How does a protein grip a site made largely of loops, where oily side chains lie among backbone groups that need hydrogen bonds? This is the problem that a TlpA family protein disulfide reductase from Vibrio vulnificus poses for a nanobody. All structures and outcomes here are computed predictions, untested by experiment.

The target: MSKYITLLLLSSVSIASECPTPDGFIEADNRLAWAYPTAKPVTLINLWAVWCPPCLKELPMLDNIATNSHYAIETIHIGNNPEAVENTFTKLEVKHLTKTIESNFNLLYDWGFQGLPATMVVINGSVRYGYAGYIRNNGKEVAQWLECLDSRYKEKT

The starting nanobody: DVQLVESGGGLVQAGGSLGLSCAASGTDAEWDSMGWYRQAPGKQREMVATSVEDEGTYYADSAKGRFTISRDNAKNTVYLQMNSLKPEDTAVYYCNYSGIGSPGYFMIYWGQGTQVTVSS

Numbering is sequential along each chain, not by an antibody scheme. Residues belong to the binder unless marked as the target's. Each variant is made from and compared with the baseline, the best design so far, and only favored mutations carry forward.

Q: In CDR3, I108 rests against target W51, F105, G115 and L116, and shares a backbone hydrogen bond with target Q114. What does I108->P do?

A: It is predicted to be severely damaging, and no reliable binding pose emerges. Proline lacks an amide hydrogen and restricts the chain, so it may disrupt both backbone pairing and packing.

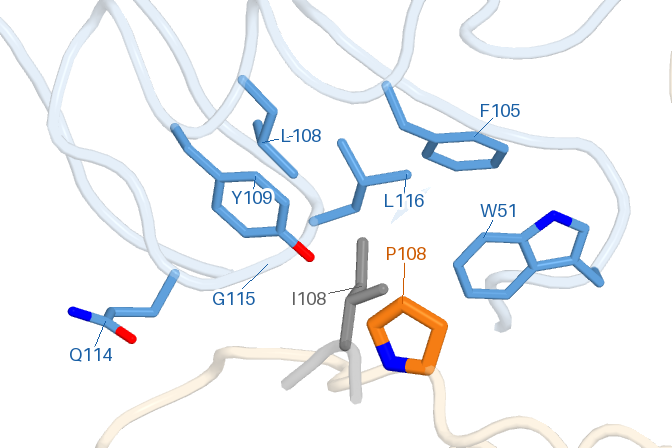
I108->P, with the old side chain gray, the new one orange, and target residues including W51, F105 and Q114 blue. In every panel, a dashed line is a polar contact in that particular model; some don't hold up in repeat predictions, and the text doesn't count them.

Q: How does I108->V fare among the same neighbors?

A: The calculation strongly disfavors it and cannot place the binder with confidence. Valine keeps the amide hydrogen and is just one carbon smaller, which suggests that this spot must be closely filled.

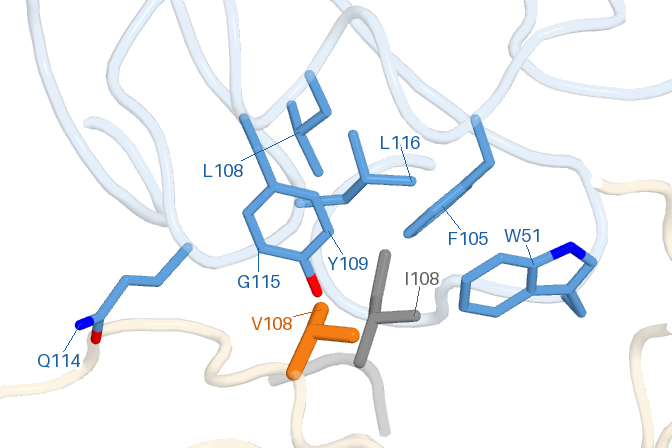
I108->V beside target W51, F105 and L116.

Q: Also in CDR3, P103 grazes target R136. Y105 hydrogen-bonds to the backbone of target Q114 and G115 and lies against target G115, L116, A132 and G133. What about P103->F/Y105->N?

A: The pair is strongly disfavored, with no convincing pose. Asparagine probably cannot match tyrosine's reach, although either mutation could be responsible.

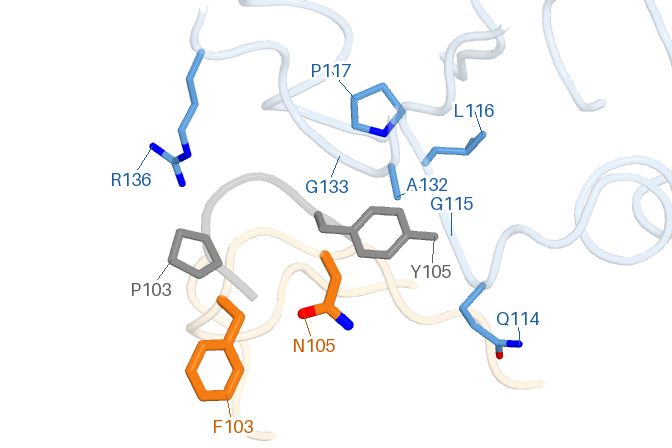
P103->F/Y105->N near target Q114, G115 and R136.

Q: S33 in CDR1 only brushes target W51. What follows from S33->L?

A: Severe damage is predicted, and the pose becomes uncertain. There may be little room for a larger side chain beside the tryptophan.

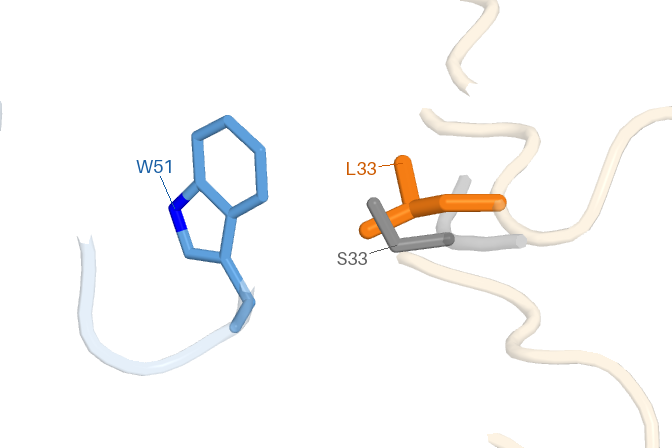
S33->L next to target W51.

Q: F106 in CDR3 covers target W51, C52, P53 and P54, and pairs its backbone with target L116. How does F106->M compare?

A: It is favored by the calculation and becomes the baseline. Methionine keeps the backbone bond and the packing against target W51 and C52, while leaving the prolines. A flexible chain may settle here more easily than a rigid ring.

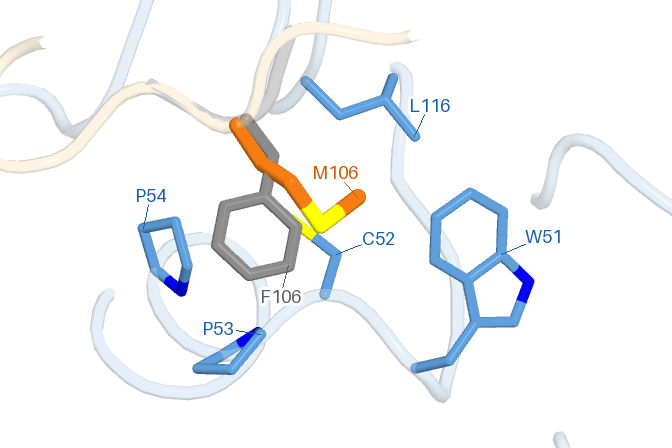
F106->M against target W51, C52 and L116.

Q: I108 now contacts target W51, G115 and L116, with its backbone bonded to target Q114. What does I108->F bring?

A: The calculation disfavors it. The ring keeps the bond and reaches target F105 and L108, but loses target W51, perhaps because its shape fits less well.

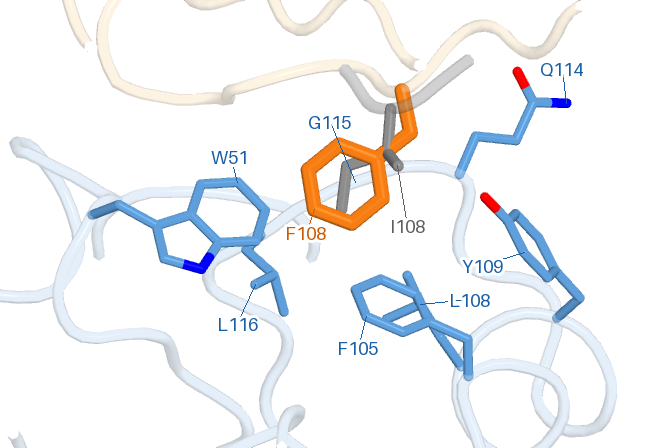
I108->F among target W51, F105 and L108.

Q: The backbone of P103 now bonds to target R136, while Y105 still spans the target's Q114 and A132 segments. What happens with P103->Q/Y105->T?

A: This variant is predicted to be damaging. Q103 retains the bond and I100 gains target P53, but T105 touches only target G115 and G133. Losing tyrosine's hydrogen bonds and broader packing is the likely cost.

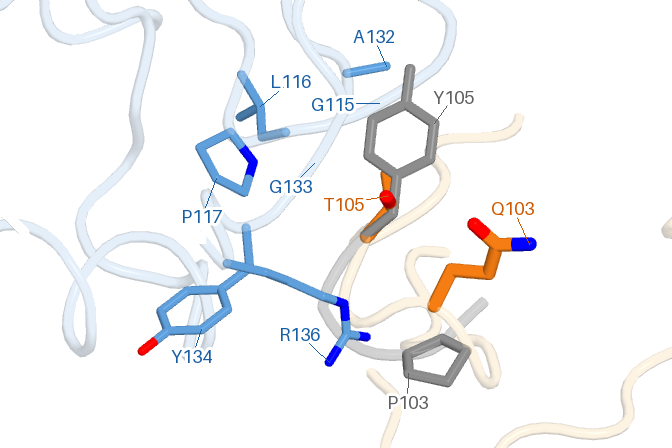
P103->Q/Y105->T near target G115, G133 and R136.

Q: S98 in CDR3 leans on target W51, and P103 has its backbone bond to target R136. What about S98->A/P103->N?

A: The pair is predicted to be advantageous, and both mutations join the baseline. A98 still meets target W51, while N103 hydrogen-bonds to target R136 and the backbone of target A132 and Y134. Elsewhere, V52, M106 and I108 gain target P53, P54 and F105, respectively. The polar network plausibly helps, but neither mutation is tested alone.

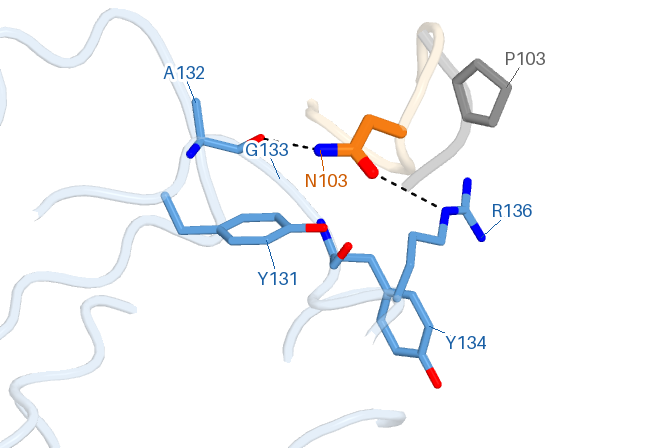
P103->N beside target A132, Y134 and R136.

Q: With I108 again touching target F105 as well as W51, G115 and L116, how does I108->F fare in this setting?

A: It is again disfavored. F108 keeps those contacts and adds target L108, and R45 gains a backbone bond to target F105. However, Y37 loses its hydrogen bond to target W51, and M47 leaves target N81. The bulkier ring may shift the framework.

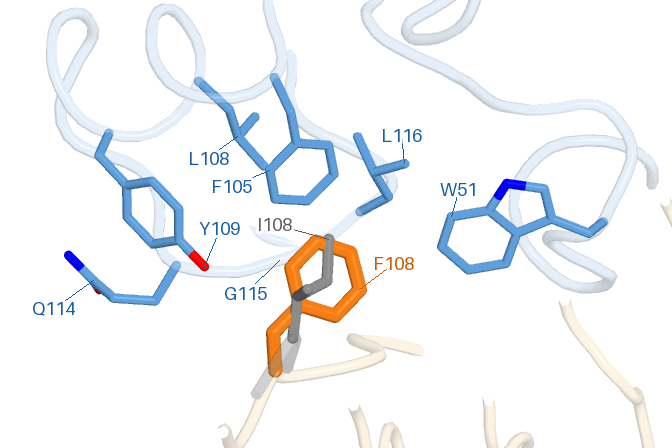
I108->F amid target W51, F105, L108 and L116.

Q: Y105 still bonds to the backbone of target Q114 and G115 and lies across target A132 and G133. What does Y105->R do?

A: It is predicted to be highly damaging, leaving no trustworthy pose. Length and hydrogen-bond donors apparently cannot replace a flat, uncharged ring tipped with a hydroxyl.

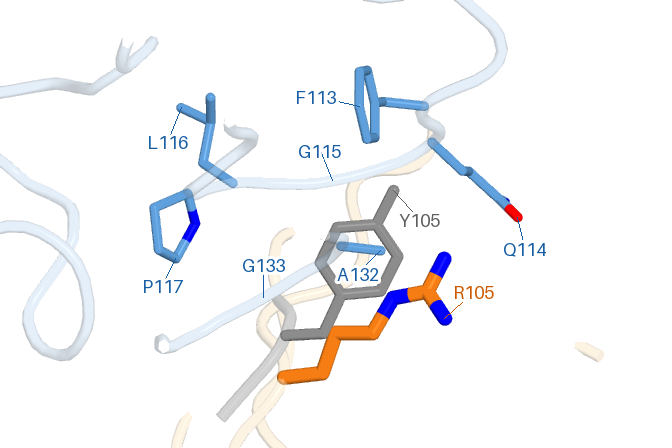
Y105->R near target Q114, G115 and A132.

Q: W31 in CDR1 sits against target P53, and G104 in CDR3 skims target residues including P54 and R136. What comes of W31->Y/G104->D?

A: The calculation favors this variant, making it the baseline. Y31 keeps target P53, while D104 packs against target P54 and forms a salt bridge with target R136. Charge pairing is a likely reason, though Y31 may contribute.

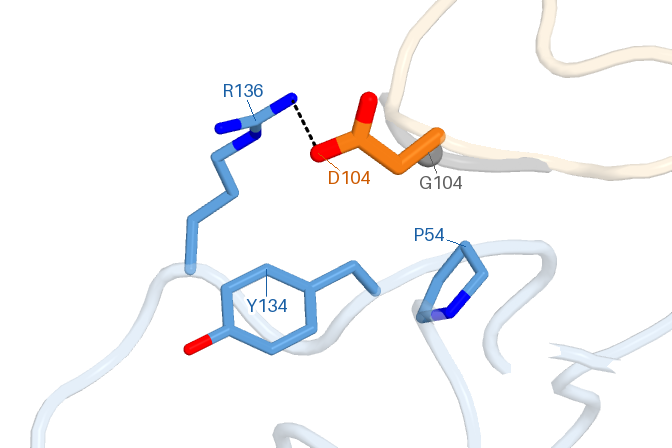
G104->D with target P54, Y134 and R136.

Q: Y105 retains its contacts, and M106 touches target C52, P53 and P54 while bonding to target L116. What about Y105->V/M106->V?

A: The pair is strongly disfavored by the calculation. V105 keeps only target G115 and G133, V106 loses target P53, and N103 loses its bonds to target A132 and R136. The short side chains probably support the loop poorly.

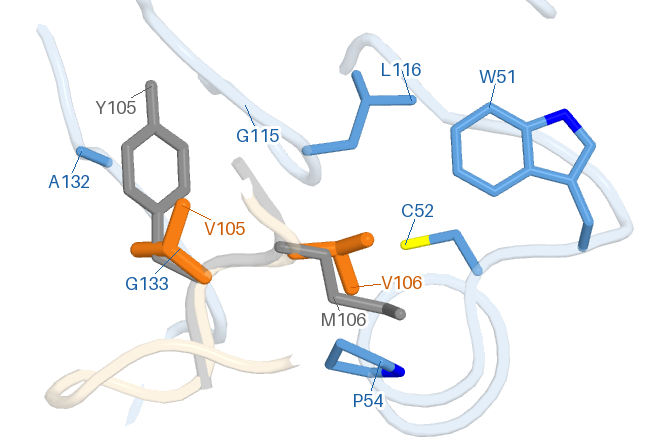
Y105->V/M106->V near target C52, P54, G115 and G133.

Q: Y105 and I108 both bond to target Q114, and I108 nestles against target W51, F105 and G115. How does Y105->N/I108->N compare?

A: Heavy damage is predicted, with no dependable pose. Small polar amides presumably make poor substitutes for aromatic and aliphatic packing.

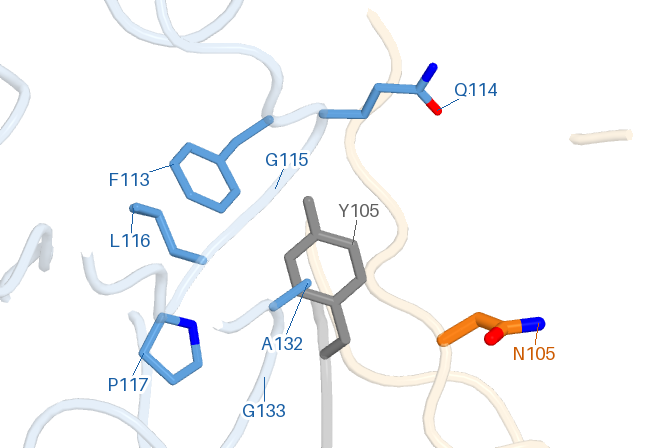
Y105->N, laid onto the earlier design's pose, near target Q114, G115 and A132.

Q: M106 lies against target C52, P53 and P54. What does M106->I do?

A: The calculation disfavors it by a wide margin. I106 keeps the backbone bond to target L116 but packs only against target P54, while V52 and I100 lose contacts with the target's prolines. Branching next to the backbone, shared with valine, may fit badly here.

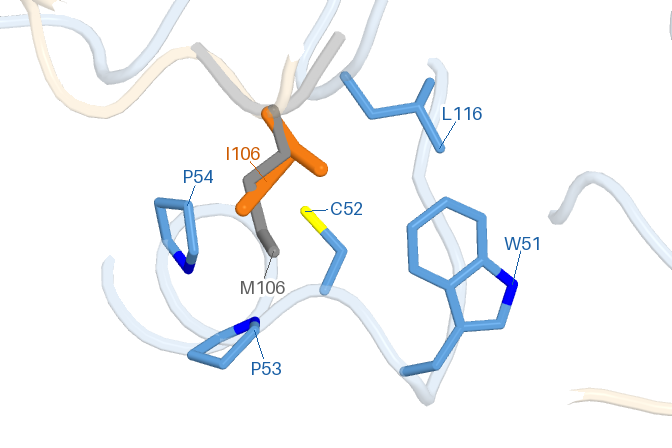
M106->I beside target C52, P53 and P54.

Q: In CDR2, V52 contacts target W51 and P53, and E55 just reaches target P53. What follows from V52->T/E55->G?

A: This pair is predicted to be advantageous and is carried forward. T52 keeps only target W51, and G55 has no stable contact. S33 gains target W51, Y58 gains target A84, and R45 pairs its backbone with target F105. Y37 loses its bond to target W51, but D61 no longer sits near the like-charged target E83. The local contacts do not explain the gain, which may reflect a resettled interface.

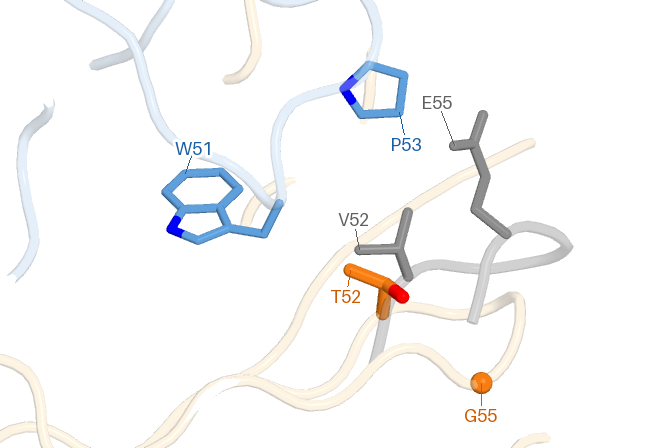
V52->T/E55->G near target W51 and P53.

Q: S33 now touches target W51 and bonds to its backbone, while M106 meets target W51, C52 and P54. What about S33->Q/M106->L?

A: The variant is disfavored by the calculation. L106 preserves methionine's contacts, but Q33 loses the hydrogen bond. Although Y31 gains one to target W51, R45 and Y58 lose their recent gains. Crowding at position 33 would fit the S33->L result, but L106 may share the blame.

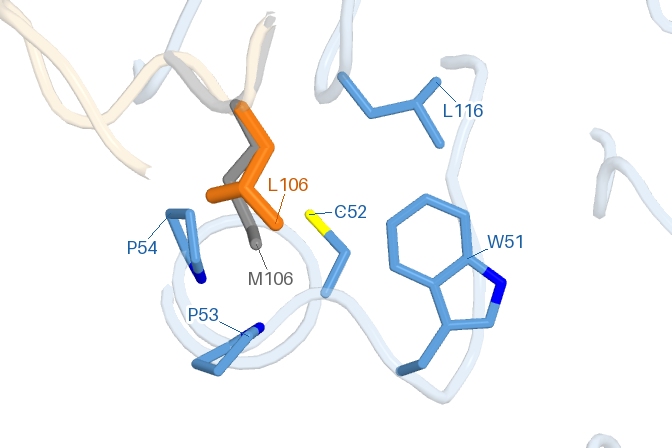
M106->L against target W51, C52 and P54.

The best design, strongly favored over the start by the calculation, carries W31->Y/V52->T/E55->G/S98->A/P103->N/G104->D/F106->M and has a confidently modelled interface.

Its sequence: DVQLVESGGGLVQAGGSLGLSCAASGTDAEYDSMGWYRQAPGKQREMVATSTEDGGTYYADSAKGRFTISRDNAKNTVYLQMNSLKPEDTAVYYCNYAGIGSNDYMMIYWGQGTQVTVSS

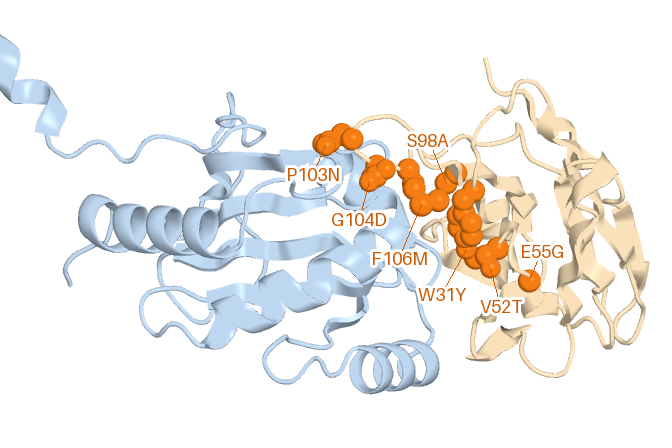
The final complex, with the target pale blue, the binder pale orange and the changed side chains as orange spheres.

The predictions favor a CDR3 that pairs with the target's backbone while fitting its nonpolar surface closely: tyrosine at 105 for packing and hydrogen bonds, flexible methionine at 106, and isoleucine at 108. N103 and D104, each introduced with another mutation, give target R136 polar and acidic partners. Compact side chains at 33, 50, 52 and 98 surround target W51, while framework Y37 and W110 meet target F105, and K64 pairs with target E83. The predictions argue against bulk at 33, replacing the tyrosine at 105, branching near the backbone at 106, and shrinking, enlarging or rigidifying the residue at 108.